# A minibinder against a Bacillota phosphoesterase, swap by swap

Our target was a phosphoesterase from Bacillota, possibly just one domain of the protein: MRIIVASDSHGHNEILDTIYDQHPEASLFLHCGDLCDDPRNYPNWLFVLGNNDFWGEFPNRRILSVGTHRLFMEHSHRCSFFHREDDLVRLAKGHACDIVCFGHTHRSYIEKRKGVFLLNPGSTWMSRDGNPPSYAILDVDTSISAQIVFLDQ

We started from this 66-residue minibinder: QEEETDVEPYVEARAFLPLLVKGIATLDEDALWRELERFGSPRTQEIARAAYENYLRRERRRRRRR

In silico complex, binder last:
Amino acid sequence: MRIIVASDSHGHNEILDTIYDQHPEASLFLHCGDLCDDPRNYPNWLFVLGNNDFWGEFPNRRILSVGTHRLFMEHSHRCSFFHREDDLVRLAKGHACDIVCFGHTHRSYIEKRKGVFLLNPGSTWMSRDGNPPSYAILDVDTSISAQIVFLDQ
Amino acid sequence: QEEETDVEPYVEARAFLPLLVKGIATLDEDALWRELERFGSPRTQEIARAAYENYLRRERRRRRRR
């Protein structure tokens, strides 16, 4: 199954429609928070609450079953600033999840840590790591792989 | 509050939406919606209708920019 993961669009949300239309092969579309808009305007995406989300209803986290894998989805703004990834691994294991999709930092990130696959797609609006804005392609089959897609200016 | 999300309605609606968009010129849209109503869950139908209406809004915006 191919999953598209975006995050931190901060009200610059036309890109979500563009990404949706450009990936006819993808089955699922996840946004890791800070939409800064009503999620009912993007009913084809699954959202979680970011620290700048005040419109509409957002769950704090989502747990998804994808084949034999379980995916934990949270913005991570309540995680420790210095131990974010370890906090996410602990939360994922507490929910029997082996994949984490998160946001908040505006930094794209892929790591496998203690048996948990961690993915931050970066921000579709503004990166804080010197790279262009980004989203991710997450492929979940027997194995898990991901790639960061950089958006052109 | 329950945090488990059933992804099947989103996956099903995603598979259906390209048929509507592609078929506007070649298929009976009402027949496609009747098929979704016959075989899709109520949640799948809700997501597919909302996604299609969002697609129509995007098409209207694109036309206004011209």

The site ran from the target's strand around Ile63, across Leu28 and Leu46, to the loop at Pro43 and the helix carrying Asp17, Tyr20 and Asp21. The binder met it with its N-terminal loop and its first and third helices.

Nothing here was measured; every structure and binding effect was a computational prediction. In each round, a script made swaps in the binder, and the variant was compared with the reference, our best design up to then.

## Round 1

We began with p.Ala51Arg, and predicted affinity increased. Alanine, on the third helix, had only grazed the target's Pro43 and Asn44. Arginine lay against both and hydrogen-bonded to their backbone, probably because it had the reach and the donors for their carbonyls. Despite lost contacts with the target's Tyr20 and Asp17, this became the reference.

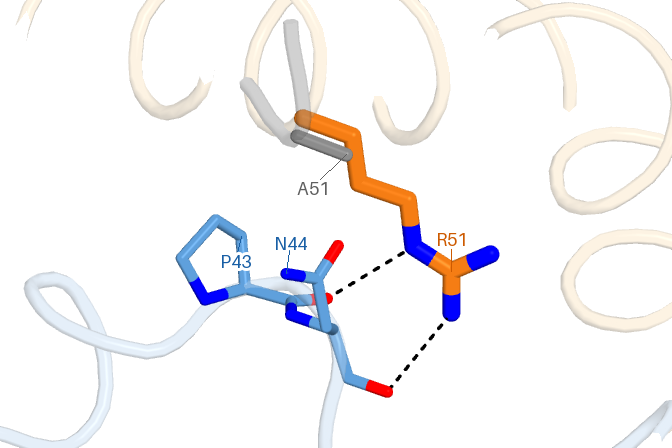
Here is p.Ala51Arg beside the target's Pro43 and Asn44, with the old side chain gray, the new one orange and target residues blue. In every panel, a dashed line is a polar contact in that particular model; the description keeps to bonds found in a majority of the models.

## Round 2

Together, p.Gln1Asn, p.Arg14Thr and p.Asn54Glu were predicted to weaken binding severely, leaving no reliable pose. The binder's Arg14, on the first helix, had hydrogen-bonded to the target's Tyr20, His23 and Ala26. Threonine was perhaps too short for that job, although the swaps could not be separated. We kept the reference.

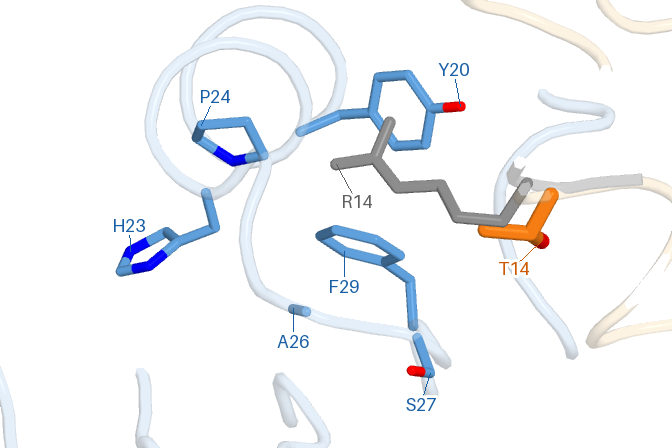
This shows p.Arg14Thr, overlaid on the earlier pose, with the target's Tyr20, His23, Ala26 and neighbors.

## Round 3

With p.Glu2Gln, p.Glu4Gln and p.Val7Leu, the modelled interaction got weaker, and we dropped them. The binder's Gln2 lost hold of the target's Ile63 and His95, while Gln4 traded a salt bridge to target Arg70 for a hydrogen bond to Ser65. Leucine touched the same target leucines as valine had.

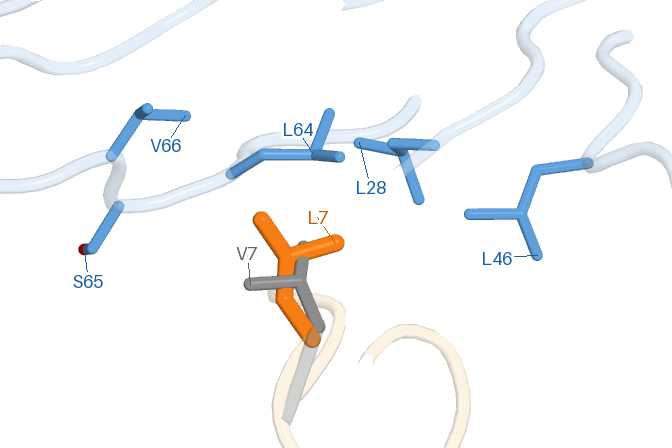
Here p.Val7Leu appears with the target's Leu28, Leu46 and Leu64.

## Round 4

The pair p.Val7Ile and p.Asn54His was predicted to strengthen binding, giving a new reference. On the first helix, isoleucine's extra carbon extended a hydrophobic contact from the target's Leu28 and Leu64 to its Met1. On the third, histidine stayed against target Pro43 and added hydrogen bonds to Asp17 and the Asn41 backbone. Either swap could have helped.

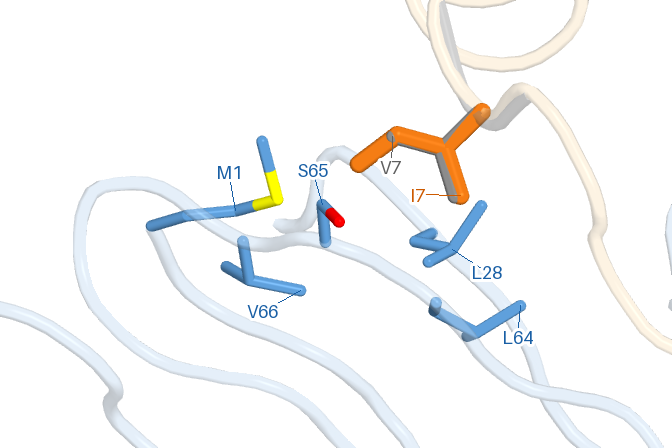
This view places p.Val7Ile among the target's Met1, Leu28 and Leu64.

## Round 5

A variant carrying p.Glu2Ile, p.Arg51Asn and p.His54Gln badly underperformed in silico and was discarded. The binder's Ile2 gained packing, but Asn51 left the target's Pro43 loop for Tyr20, and Gln54 lost histidine's hydrogen bonds. The losses on the third helix plausibly outweighed the gain.

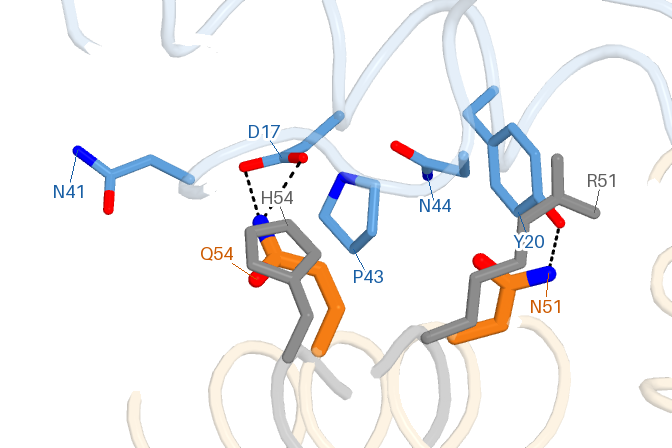
Here are p.His54Gln and p.Arg51Asn with the target's Asp17, Tyr20, Asn41, Pro43 and Asn44.

## Round 6

After p.Thr5Val and p.Arg38Ala, predicted affinity was essentially unchanged, so the reference stayed. Valine lacked threonine's hydroxyl and lost the hydrogen bond to the target's Arg62, but packed against it and preserved the backbone pairing with Ile63. Binder position 38, on the second helix, had no lasting target contact either way.

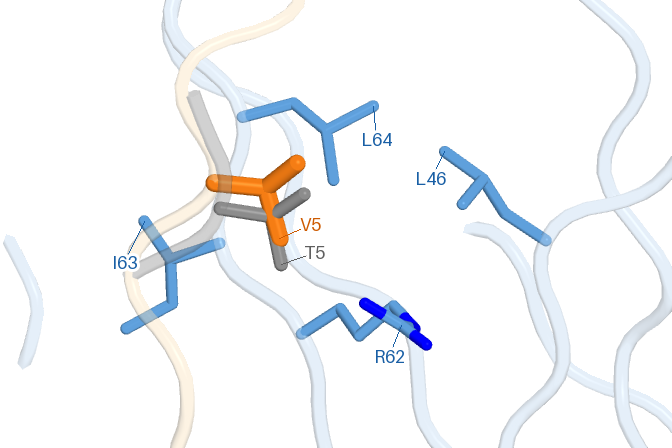
This is p.Thr5Val beside the target's Arg62, Ile63 and Leu64.

## Round 7

The combination of p.Glu3Tyr, p.Arg14His and p.Pro18Val was predicted to boost binding, and we carried it forward. Tyrosine kept the backbone pairing with the target's Ile63, packed against Arg61, Ile63 and His95, and hydrogen-bonded to Arg61. Histidine retained arginine's contacts except the bond to target His23, and valine newly reached target Pro24. Added packing was a likely explanation, though no swap was tested alone.

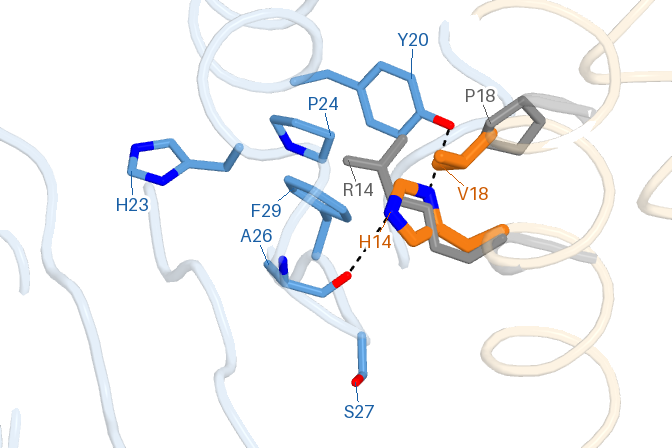
Here p.Arg14His and p.Pro18Val face the target's Tyr20, Pro24, Ala26 and Ser27.

## Round 8

Next came p.Tyr10Leu, p.His14Val and p.Arg51Met, and predicted affinity decreased steeply. With no dependable pose, we could only note what had gone: a ring against the target's Leu46, and side chains that hydrogen-bonded at its Tyr20 and Pro43. All three replacements were nonpolar, and none was kept.

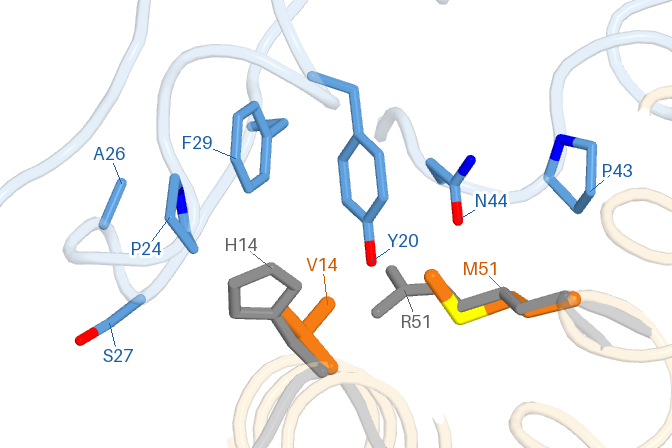
This overlay on the earlier pose shows p.His14Val and p.Arg51Met with the target's Tyr20, Ala26, Pro43 and Asn44.

## Round 9

With p.Gln1Ser, p.Thr26Arg and p.Ala50Ile, the design outperformed the reference in silico and replaced it. Isoleucine, on the third helix, settled against the target's Pro43, which alanine had merely brushed. The binder's Ser1 hardly reached the target and Arg26 made no steady contact, so covering the nonpolar proline ring was the most visible explanation, though an unproven one.

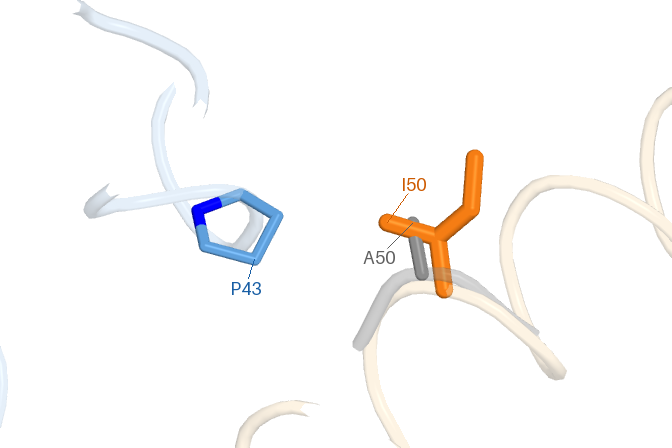
Here is p.Ala50Ile next to the target's Pro43.

## Round 10

On its own, p.Arg58Leu left the modelled interaction about as strong, and we retained arginine. Leucine still lay against the target's Asp17 but gave up salt bridges to Asp17 and Asp21. Those bridges may have been worth little, or a new one from binder Arg65 to target Glu14 may have compensated.

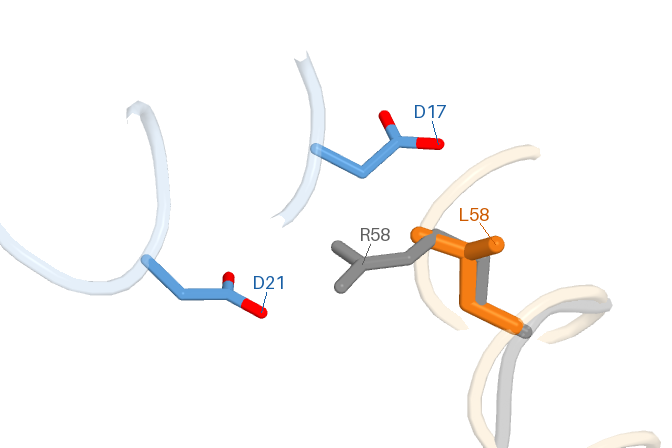
This shows p.Arg58Leu with the target's Asp17 and Asp21.

## Round 11

The single swap p.His54Leu was predicted to diminish binding. Leucine preserved the packing against the target's Pro43 but could not hydrogen-bond to Asp17. That suggested this position needed a well-placed polar group as well as bulk, and histidine stayed.

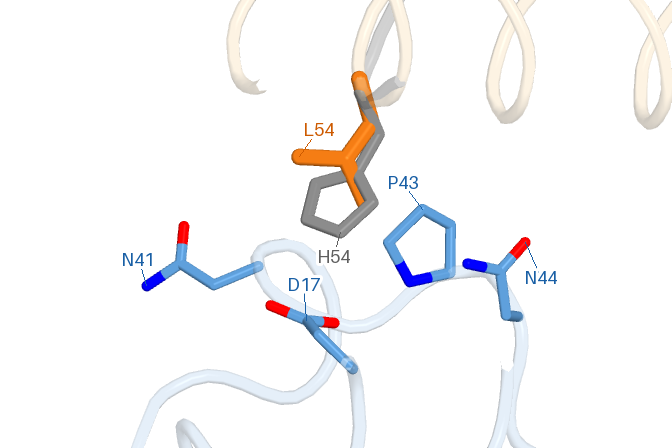
Here p.His54Leu appears with the target's Asp17 and Pro43.

## Round 12

The modelled interaction got much weaker with p.Tyr10Met, p.Val11Phe and p.Arg58Lys, which we set aside. Methionine and phenylalanine both reached additional target residues, yet binder Ile7 lost target Met1, and binder Val18 lost target Pro24. Lysine kept only the salt bridge to target Asp21. Since leucine had been tolerated at 58, a disturbed fit along the first helix seemed the likelier cause.

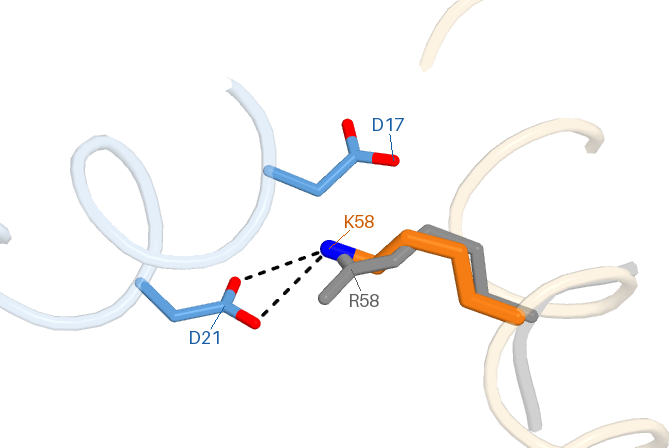
This is p.Arg58Lys beside the target's Asp17 and Asp21.

## Round 13

Combining p.Thr5Leu, p.Tyr10Met and p.His14Trp was predicted to weaken binding greatly, and no trustworthy pose emerged. Tryptophan may have been too bulky for histidine's place by the target's Tyr20 and Phe29, but the binder's Thr5 and Tyr10 had changed too. The reference stood.

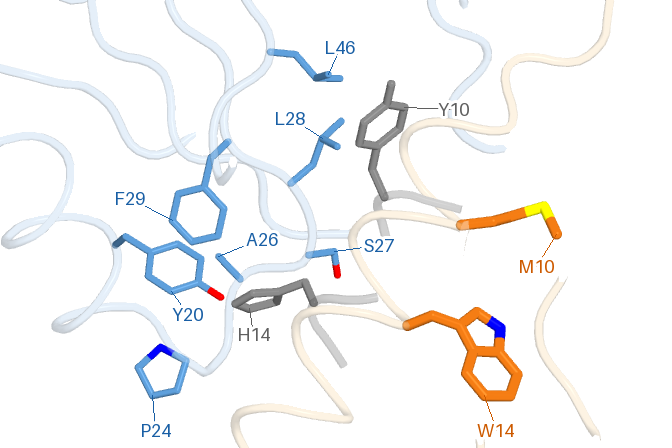
Overlaid on the earlier pose, p.His14Trp and p.Tyr10Met appear with the target's Tyr20, Phe29 and Leu46.

## Round 14

The swap p.Glu4Trp made no appreciable difference to predicted affinity and was not adopted. Tryptophan still rested on the target's Ile63, without glutamate's salt bridge to Arg70. That charge pair was apparently replaceable.

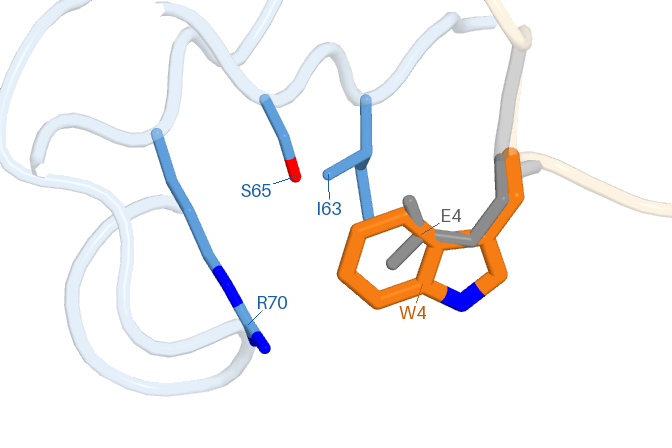
Here is p.Glu4Trp with the target's Ile63, Ser65 and Arg70.

## Round 15

For p.Tyr10Arg, p.Lys22Glu and p.Arg58Lys, predicted affinity decreased sharply, and we kept the reference. No pose was reliable enough to interpret. Arginine may have suited the target's hydrophobic Leu46 poorly, and glutamate may have been repelled by the target's Asp21.

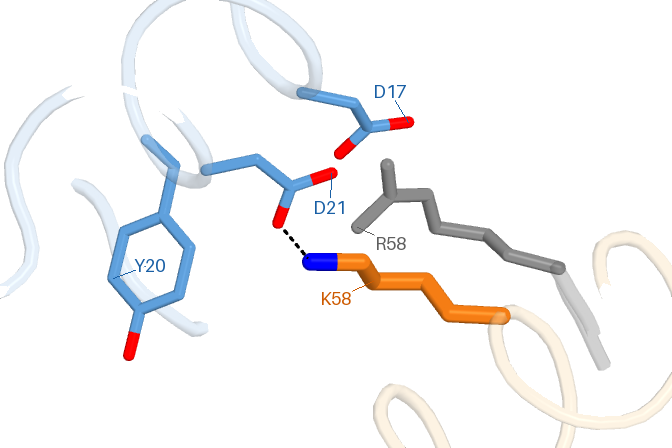
This view shows p.Arg58Lys with the target's Asp17, Tyr20 and Asp21.

## Round 16

The set p.Tyr3Arg, p.Ile7Leu and p.Arg51Leu underperformed in silico and was left behind. Arginine gave up tyrosine's packing and brought positive charge near the target's Arg62. The binder's Leu7 missed target Met1, and Leu51 could not hydrogen-bond to the target's Pro43 loop. New backbone bonds at the binder's N-terminus apparently did not make up for this.

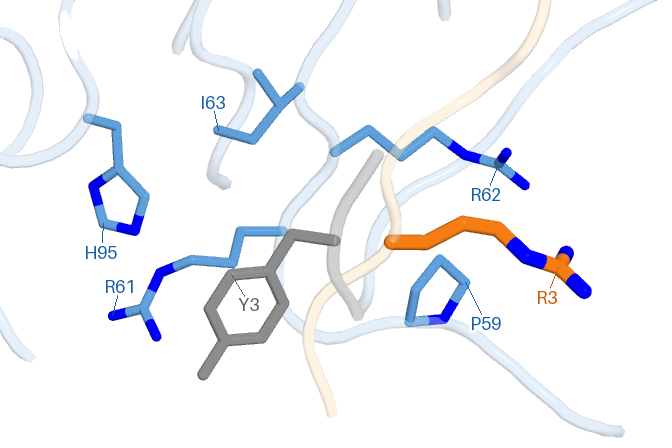
Here p.Tyr3Arg sits near the target's Pro59, Arg61, Arg62 and Ile63.

## Round 17

Swapping in p.Tyr10Gly, p.Leu17Ala and p.Arg51Gln was predicted to diminish binding substantially, so none was retained. Glycine abandoned the target's Leu46, alanine lost a faint contact with its Tyr20, and glutamine lay on its Pro43 loop without hydrogen bonds. The binder shifted, and its Tyr3 came unpaired from target Ile63. Glycine might also have loosened the first helix.

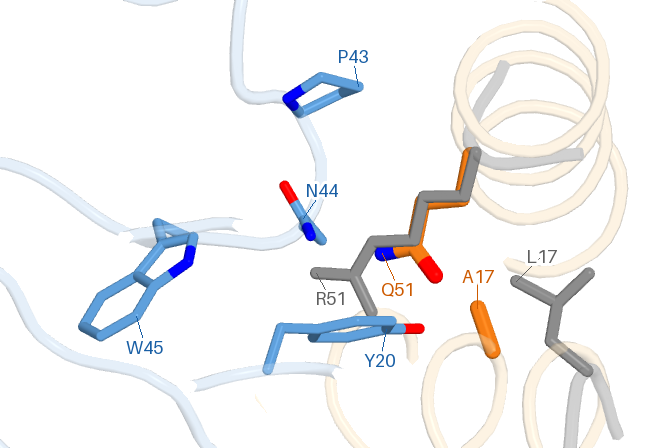
This shows p.Arg51Gln and p.Leu17Ala with the target's Tyr20, Pro43 and Asn44.

## Round 18

With p.Ile7Val, p.His14Val and p.Arg58His, the modelled interaction became far weaker and had no convincing pose. Valine at 7 had been workable in the starting design, and position 58 had tolerated leucine. Suspicion therefore fell on losing histidine's hydrogen bonds to the target's Tyr20 and Ala26. The reference was unchanged.

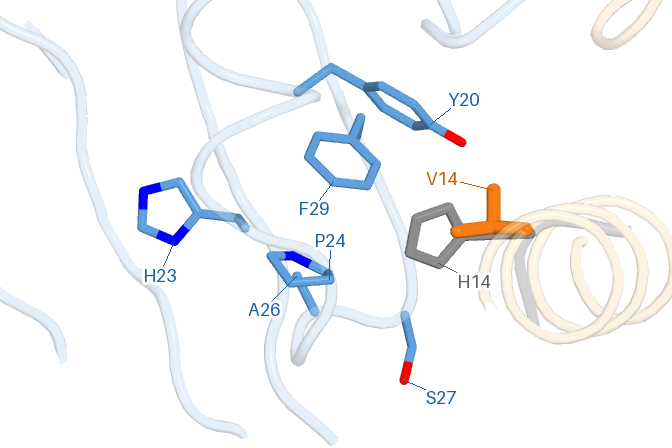
Here p.His14Val is overlaid on the earlier pose, beside the target's Tyr20, Ala26 and Phe29.

## Round 19

Predicted affinity decreased drastically with p.Thr5Leu, p.Val11Thr and p.His54Arg, and we rejected the set. Arginine could in principle have paired with the target's Asp17, but might not have fitted beside Pro43. Without a credible pose, the contacts could not settle the cause.

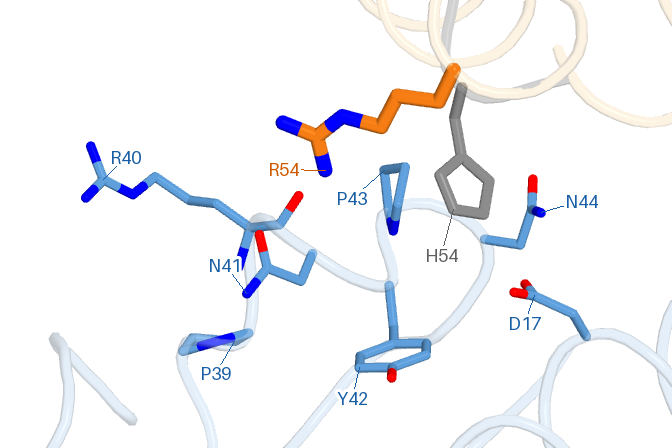
This overlay on the earlier pose shows p.His54Arg with the target's Asp17, Asn41 and Pro43.

## What this target wanted

The best design came from round 9 and combined the swaps of rounds 1, 4, 7 and 9: SEYETDIEPYVEAHAFLVLLVKGIARLDEDALWRELERFGSPRTQEIARIRYEHYLRRERRRRRRR

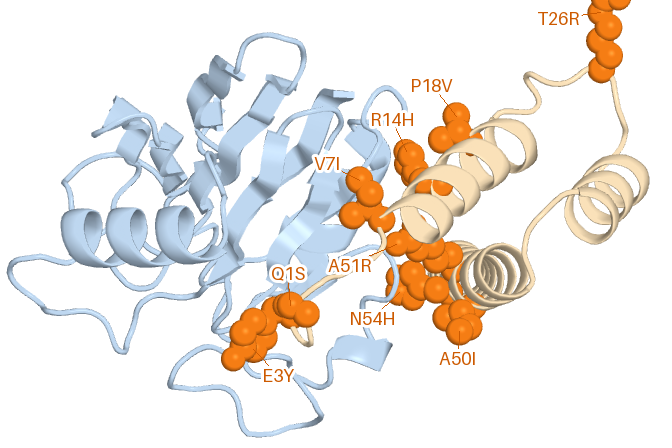
In the whole final complex, the target is pale blue, the binder pale orange, and side chains changed from the start are orange spheres.

It far outperformed the starting design in silico, with a confidently predicted interface.

In the binder's N-terminal loop, the predictions favored backbone pairing with the target's Ile63 and an aromatic Tyr3 against its Arg61 and His95. Along the first helix, they favored Ile7 on the hydrophobic patch at target Leu28, Tyr10 on target Leu46, and small nonpolar valines at 11 and 18. At 14, they favored histidine or arginine, able to both pack and hydrogen-bond around target Tyr20.

On the third helix, they favored surrounding the target's Pro43 with a hydrophobic Ile50, a long Arg51 donating to the loop's backbone, and His54 bonding to target Asp17. Only 51 and 54 were supported by single swaps, while the salt bridges from binder positions 4 and 58 appeared individually replaceable.

The predictions argued against a nonpolar residue at binder position 54. More tentatively, since these swaps came in groups, they argued against replacing Tyr10, putting short or very bulky side chains at 14, removing arginine from 51, or placing positive charge at 3.